# Nanobody substitutions against a Brevibacillus pleckstrin homology domain protein

The target is a bacterial pleckstrin homology domain-containing protein from Brevibacillus, and the sequence used may represent only one of its domains.

Target sequence: MDVSRTIQFGPSECTLALSGWRAVIAFENRITMPYRFIKHVQVDSFTPEPGTLRMPGTEIPFSSTYAGRFLYGNDWYFLSFERTNHLLLLDLEGHAKYRKIVVQVENPTEIAVTLQQHLLAQHE

Starting nanobody: QVQLQESGGGLVQAGGSLRLSCAASGHTYSILTTGWFRQAPGKEREFVGAINLLGTYTSYADSVKDRFTISRDNAKNTVYLEMNNLKPEDTAVYYCAATNRVGLGLRPPDEFNYWGQGTQVTVSS

Co-folded model of the target and the binder:
Amino acid sequence: MDVSRTIQFGPSECTLALSGWRAVIAFENRITMPYRFIKHVQVDSFTPEPGTLRMPGTEIPFSSTYAGRFLYGNDWYFLSFERTNHLLLLDLEGHAKYRKIVVQVENPTEIAVTLQQHLLAQHE
Amino acid sequence: QVQLQESGGGLVQAGGSLRLSCAASGHTYSILTTGWFRQAPGKEREFVGAINLLGTYTSYADSVKDRFTISRDNAKNTVYLEMNNLKPEDTAVYYCAATNRVGLGLRPPDEFNYWGQGTQVTVSS
């Protein structure tokens, strides 16, 4: 199991934790997301249009590698992936730093379903 | 990219039972939630129930709670709607729907990306 990117589930929030070189090139190792700020969870592809993402994140030329914080339109995205398909996408509203998180994790559909359970439990 | 096919509809007497099937094909690995909706003549399409990919969460409309059960068989990429104690007001076209996203608003039809063609269920008195 690849543990360089993990989602840690707490009672009111989850945390994206990065380790190793992926944390280094993203300039970030933990993103905490209260469940109340997570509006949608998706498993999908994400292919940025050329020239639509802006600094300070890391884009590796001639690859699908993106790392870190990017400005897309007026919104801040956090990207961490080396392929453009089968990604976990989180839409956030009210989060201090990001509108969207796009991350490559090993079992994105299982993580997405687990997030759904936490979101629904917050409103029981 | 995802195709859904319902089957199992038909005519049934009030108090009877029926099981609908929804077979999924295509890019099914991205589906997080599969649901059932129904539409009676002259009415808006309404939520019946939903099940997540792992089968760990189900949700039902109040009108069908305790009579309908949703289950799934992931080896067959198929979701079932078991309908018991059917009533004439359950008469409708039943639609299977699926989504690759989840949030708190899983009941409105516009939260679902993929739809089947529908299967008619008619409950006679």

The site comprises a strand from target His40 to Asp44, a helical surface from Thr109 to His123, and the loop residue His86. The binder is a 125-residue nanobody that meets it with all three binding loops, CDR1 to CDR3. Numbering is sequential along each chain and follows no antibody scheme.

All structures and outcomes described here are computed predictions, untested by experiment. Each round alters the best design so far, the incumbent, and is compared with it.

## 1. Leu53Pro

Binder Leu53, in CDR2, only grazes target Thr109 and Val113. With proline in its place, the design ranks higher and becomes the incumbent.

Pro53 packs against both helical residues, probably because its compact ring fits this surface and steadies the loop. Elsewhere, binder Tyr29 gains contact with target Val43 and a hydrogen bond to Ser45, while binder Thr56 loses its bond to target Gln117.

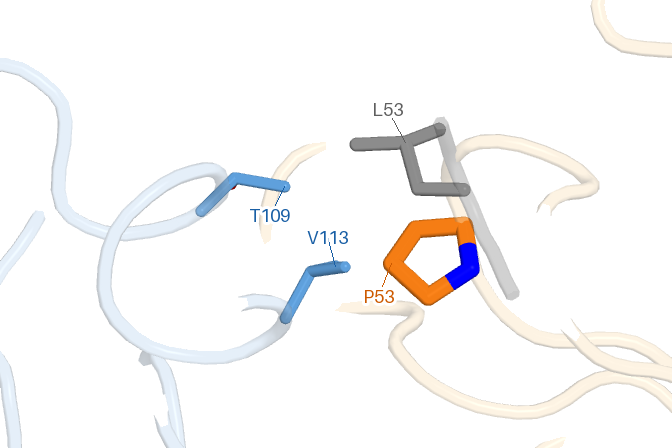
Leu53Pro beside target Thr109 and Val113, with the old side chain in gray, the new one in orange and target residues in blue. Only one of the repeated predictions is pictured each time, with dashes for its possible hydrogen bonds; only those that persist from model to model count as bonds in the text.

## 2. Leu54Val

The neighboring binder residue, Leu54, rests on target Val113. The valine variant ranks far lower and is discarded.

No reliable binding pose emerges. Valine is still hydrophobic, but it is shorter and branches next to the backbone, so it may fit the helix or the loop less well.

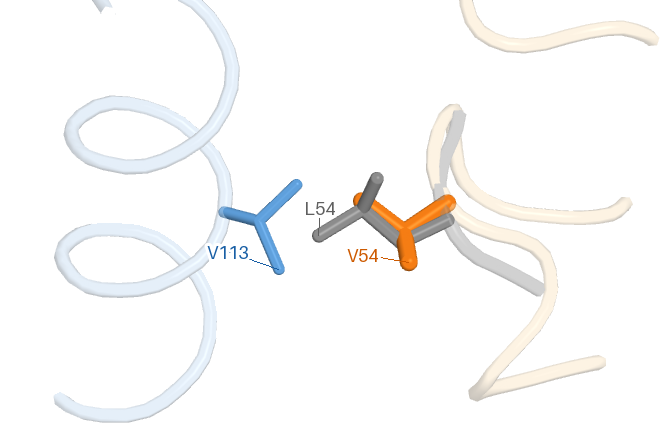
Leu54Val overlaid on the incumbent's pose, with target Val113.

## 3. Leu54Ile

Isoleucine, an isomer of leucine, replaces the same binder residue opposite target Val113. This design is expected to be a much weaker binder, and Leu54 stays.

Ile54 still packs on Val113, although binder Tyr29 loses its bond to target Ser45 and binder Asn100 no longer packs on target Gln42. These changes do not readily explain so large a drop. Branching next to the backbone, shared with valine, may contribute.

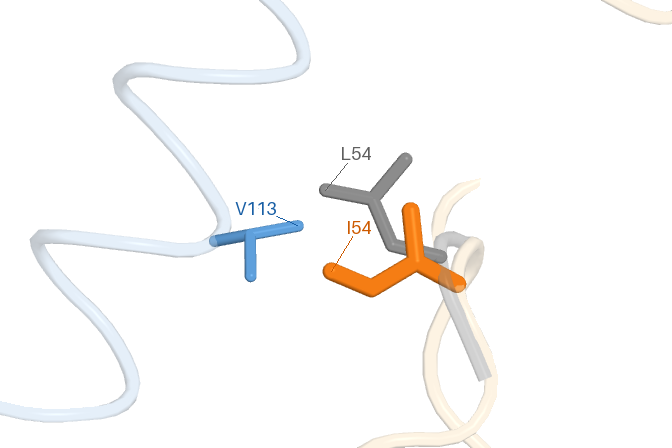
Leu54Ile next to target Val113.

## 4. Thr56Pro

Binder Thr56, also in CDR2, makes only marginal contact with target Val113 and Gln117. Proline here ranks far lower and is not kept.

The complex cannot be modelled with confidence. Since threonine contributes little direct contact, the likelier cause is the loop itself: proline restricts the backbone and removes an amide hydrogen.

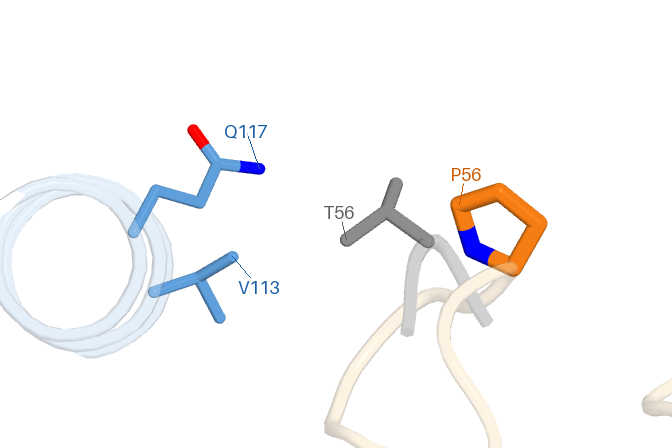
Thr56Pro with target Val113 and Gln117.

## 5. Gly103Ala and Leu104Asp

In CDR3, binder Gly103 brushes target Gln116, and binder Leu104 lies against target Leu119, Leu120 and His123. The double substitution is expected to give a much weaker binder, so the incumbent stands.

The variant has no dependable pose. A charged aspartate is a poor partner for leucine side chains, and alanine may restrict a turn that glycine allows, but the effects are not separated.

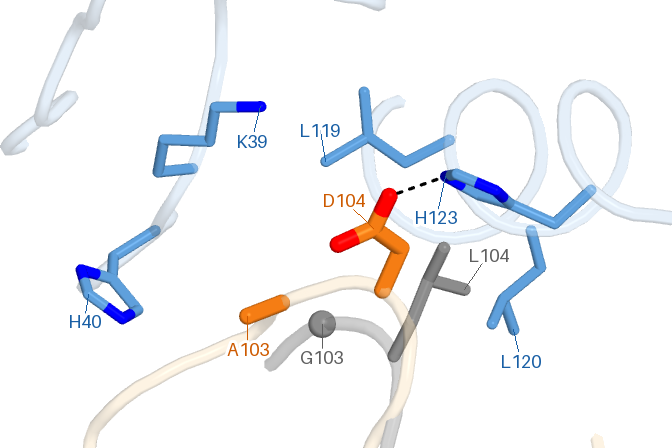
Gly103Ala and Leu104Asp with target Lys39, His40, Leu119, Leu120 and His123.

## 6. Tyr29His and Tyr57Phe

Binder Tyr29, in CDR1, packs on target Val43 and His86 and hydrogen-bonds to Ser45. Binder Tyr57, in CDR2, contacts target Leu120. The variant ranks far lower, and both tyrosines remain.

Its placement on the target is uncertain. Both replacements are aromatic but lack the tyrosine hydroxyl, and histidine is also smaller. Either could be responsible.

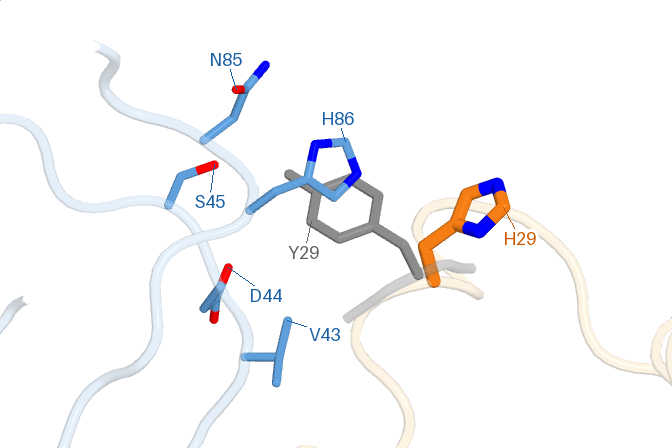
Tyr29His among target Val43, Asp44, Ser45, Asn85 and His86.

## 7. Thr56Val and Tyr57Gly

Binder Thr56 lightly touches target Val113 and Gln117, while the ring of binder Tyr57 meets target Leu120. Replacing both yields a design that ranks far lower and is set aside.

No convincing pose is found. Glycine removes the side chain that covers Leu120 and may loosen CDR2, though the loss of the threonine hydroxyl could also matter.

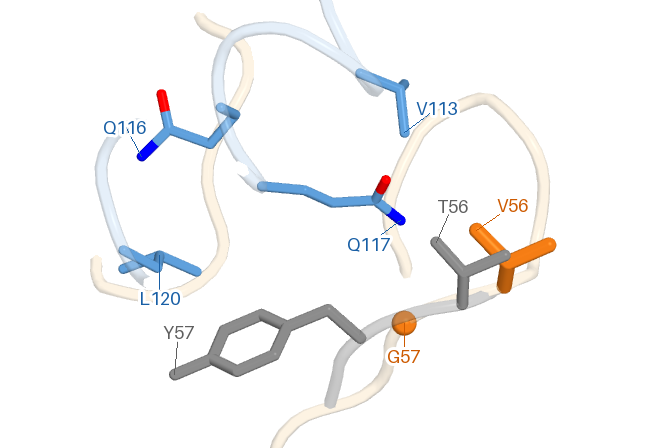
Thr56Val and Tyr57Gly near target Val113, Gln116, Gln117 and Leu120.

## 8. Ser30Asn and Tyr57Val

Binder Ser30, in CDR1, sits against target Asp44, and binder Tyr57 against target Leu120. This variant is expected to be a weaker binder and is not adopted.

Asn30 packs on target Val43 and hydrogen-bonds to its backbone and to His86. Val57, however, has no lasting target contact, and binder Tyr29 and Leu32 both lose their packing on Val43. The lost packing may outweigh the new bonds, though neither substitution is tested alone.

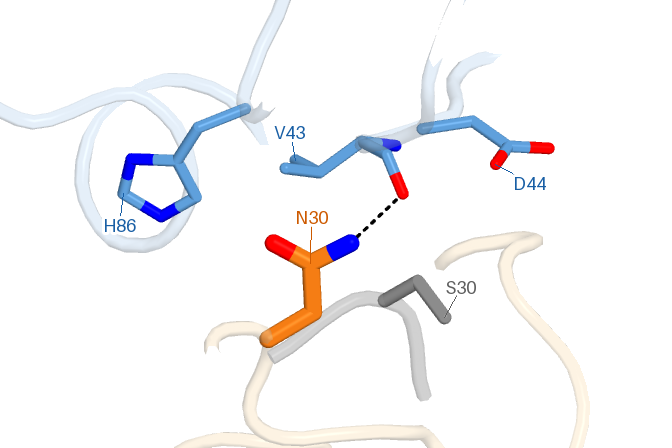
Ser30Asn with target Val43, Asp44 and His86.

## 9. Leu32Val and Asn100Ser

Binder Leu32, in CDR1, packs on target Gln42 and Val43. Binder Asn100, in CDR3, hydrogen-bonds to target Gln42 and Asp44. The pair ranks far lower, leaving the incumbent in place.

The model gives no trustworthy pose. Both substitutions shorten side chains facing the target strand, which may put it out of their reach.

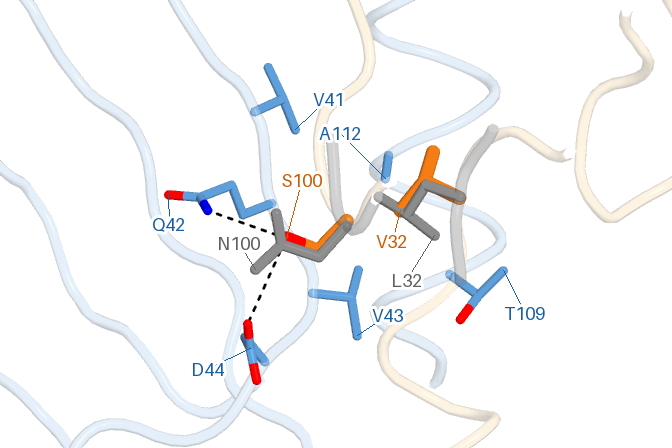
Leu32Val and Asn100Ser with target Val41 to Asp44, Thr109 and Ala112.

## 10. Arg101Trp and Val102Tyr

Binder Arg101 hydrogen-bonds to target His40 and packs on His40 and Gln42. Binder Val102 pairs its backbone with target Val41 and contacts Val41, Ala112 and Gln116. A much weaker binder is expected from the double substitution, which is dropped.

No pose is predicted with confidence. Val102 lies between the target's strand and helix, where tyrosine may be too bulky, and tryptophan could add to the crowding.

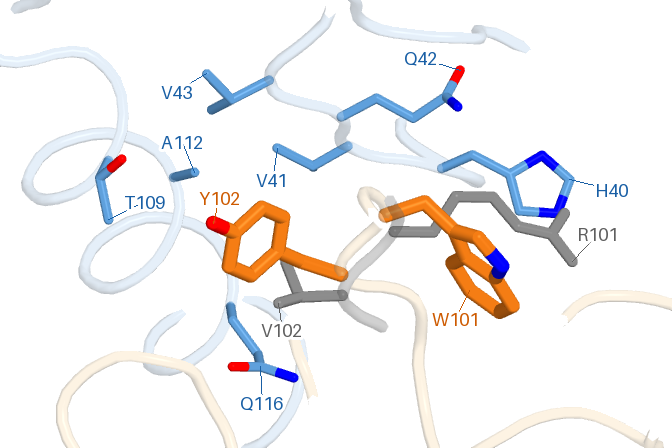
Arg101Trp and Val102Tyr with target His40 to Val43, Thr109, Ala112 and Gln116.

## 11. Leu54Lys

Lysine replaces binder Leu54, which packs on target Val113. The design ranks far lower, and leucine is retained.

The variant lacks a reliable pose, even though target Glu110 offers an opposite charge nearby. Together, the valine, isoleucine and lysine results suggest that this position needs leucine's particular shape as well as its hydrophobicity.

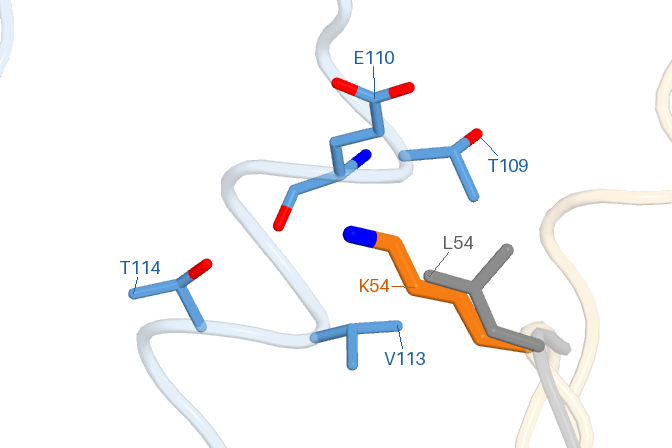
Leu54Lys overlaid on the incumbent's pose, with target Thr109, Glu110, Val113 and Thr114.

## 12. Ser30Gln and Asn100His

Binder Ser30 contacts target Asp44, and binder Asn100 hydrogen-bonds to target Gln42 and Asp44. The variant is expected to be a stronger binder and becomes the incumbent, carrying both substitutions forward.

His100 hydrogen-bonds to the backbone of target Val43 through both its own backbone and its side chain, and it packs on and bonds to Asp44. Gln30 only skims target His86. Binder Leu54 gains contact with target Thr109, and binder Val102 with target Val113. Binder Tyr29 exchanges its contacts with target Val43 and Ser45 for a backbone bond to His86. Better pairing with the strand is a plausible explanation, although the histidine is not tested alone.

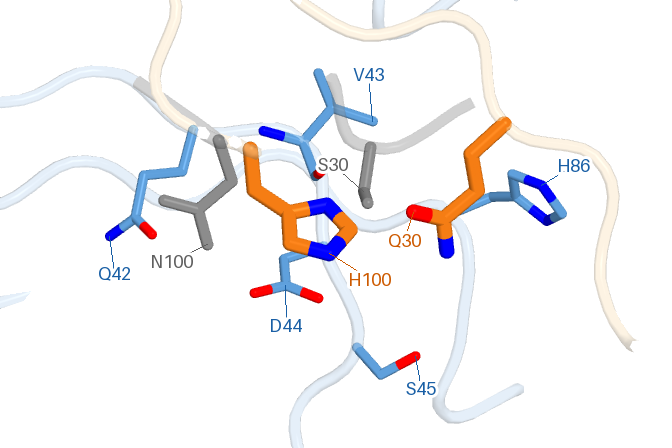
Ser30Gln and Asn100His with target Gln42 to Ser45 and His86.

## 13. Arg101Asn, Pro108Arg and Glu111Asp

Binder Arg101 now packs on target His40 and Gln42 without a hydrogen bond. Binder Pro108 and Glu111, farther along CDR3, have no persistent target contact. The triple variant ranks higher and takes over as incumbent.

Asn101 packs only on Gln42, and Arg108 and Asp111 also form no lasting contacts. Elsewhere, binder Asn52 and the Gly103 backbone gain hydrogen bonds to target Gln116, and binder Tyr57 regains packing on target Leu120. Binder Tyr29 loses its bond to His86. The benefit may be indirect, through loops that settle better against the helix, and cannot be assigned to one substitution.

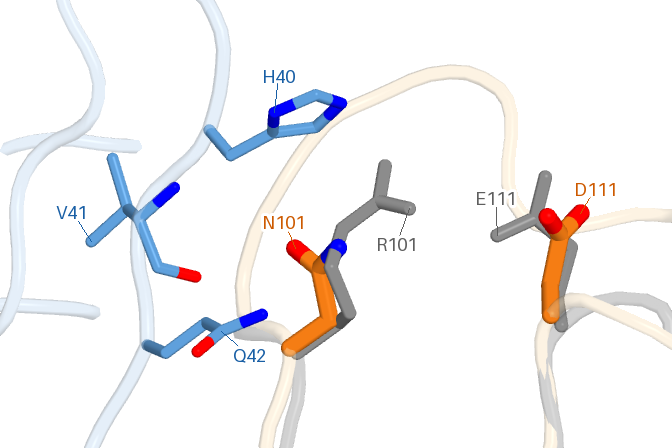
Arg101Asn and Glu111Asp, shown with target His40, Val41 and Gln42.

## 14. Gly105Arg and Asn113Lys

Neither binder Gly105 nor binder Asn113, both in CDR3, consistently touches the target. With these substitutions the design ranks about level with the incumbent, which is kept.

Arg105 makes glancing contact with target His123, and Lys113 has no stable partner. The added positive charges probably remain in solvent, where they change little.

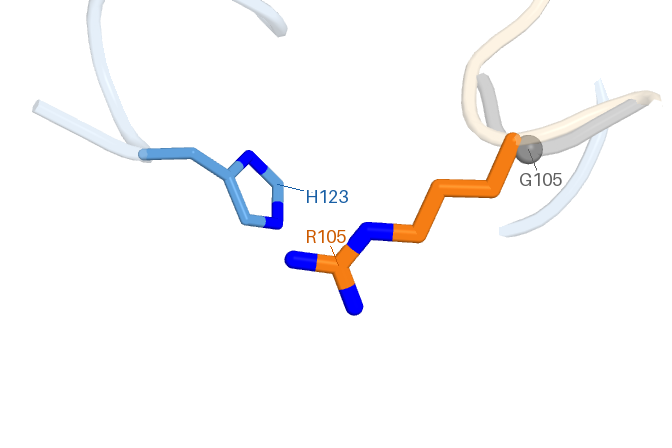
Gly105Arg near target His123.

## 15. Asn101Pro and Leu104Phe

Binder Asn101 packs on target Gln42, and binder Leu104 on target Leu119, Leu120 and His123. This combination is expected to be a much weaker binder and is rejected.

Its pose is unresolved. Proline could distort the segment that pairs with the target strand, or phenylalanine could be too large for leucine's place on the helix.

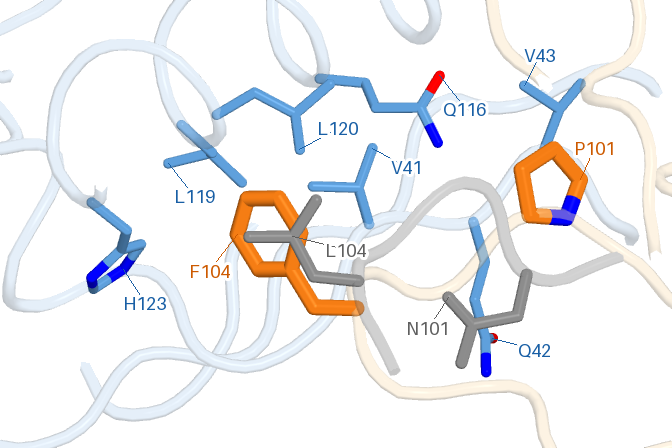
Asn101Pro and Leu104Phe overlaid on the incumbent's pose, with target Val41 to Val43, Gln116, Leu119, Leu120 and His123.

## 16. Leu104Arg

Arginine alone replaces binder Leu104, which covers target Leu119, Leu120 and His123. The variant ranks far lower, so Leu104 is kept.

No credible pose results. This isolated substitution suggests that the largely nonpolar patch prefers a compact aliphatic side chain, in keeping with the aspartate and phenylalanine variants.

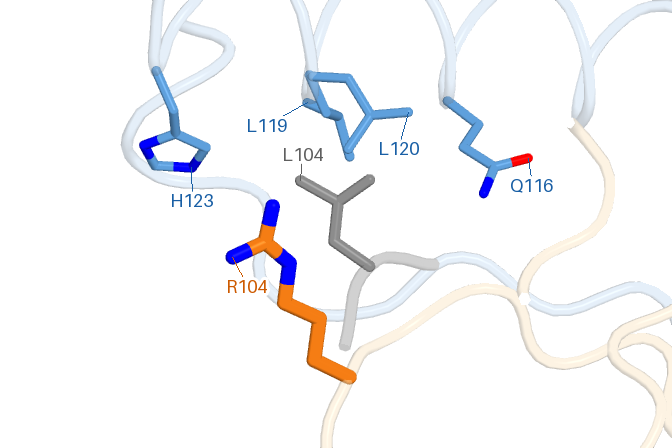
Leu104Arg with target Gln116, Leu119, Leu120 and His123.

## The best design and what the target favors

The best design is the incumbent from round 13, carrying Ser30Gln, Leu53Pro, Asn100His, Arg101Asn, Pro108Arg and Glu111Asp. It ranks far higher than the starting nanobody, and its interface is modelled with confidence.

Final nanobody: QVQLQESGGGLVQAGGSLRLSCAASGHTYQILTTGWFRQAPGKEREFVGAINPLGTYTSYADSVKDRFTISRDNAKNTVYLEMNNLKPEDTAVYYCAATHNVGLGLRRPDDFNYWGQGTQVTVSS

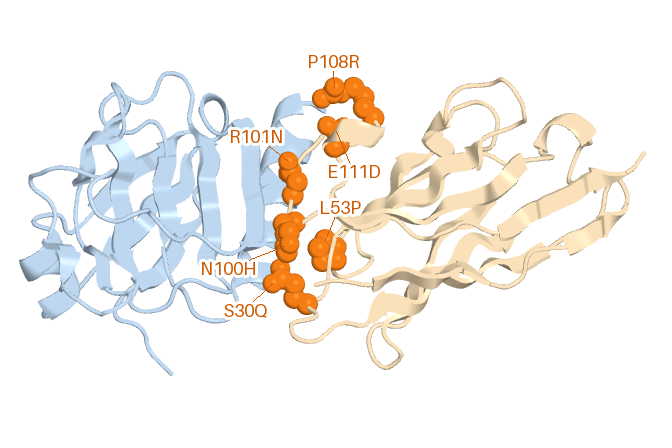
The final complex, with the target in pale blue, the binder in pale orange and side chains that differ from the start as orange spheres.

Along the target strand, the predictions favor backbone pairing, from binder His100 to target Val43 and from binder Val102 to target Val41. Polar side chains complete this edge. In the final model, binder His100 and Gln30 both hydrogen-bond to the Val43 backbone, while binder Asn101 rests on target Gln42.

On the helical surface, they favor closely fitted nonpolar side chains. Binder Pro53 and Leu54 cover target Thr109 and Val113, and the small Val102 fits against target Ala112, Val113 and Gln116. Binder Leu104 covers target Leu119, Leu120 and His123, with the Tyr57 ring also on Leu120. Target Gln116 takes hydrogen bonds from binder Asn52 and the Gly103 backbone.

The clearest changes to avoid, each tested alone, are valine, isoleucine or lysine at binder position 54, proline at 56 and arginine at 104. Paired substitutions also argue, less directly, against shrinking Tyr57, shortening Leu32 and Asn100, or placing large aromatics at 101 and 102. Overall, the predictions favor a binder that pairs with the strand and keeps well-fitted hydrophobic side chains on the helix.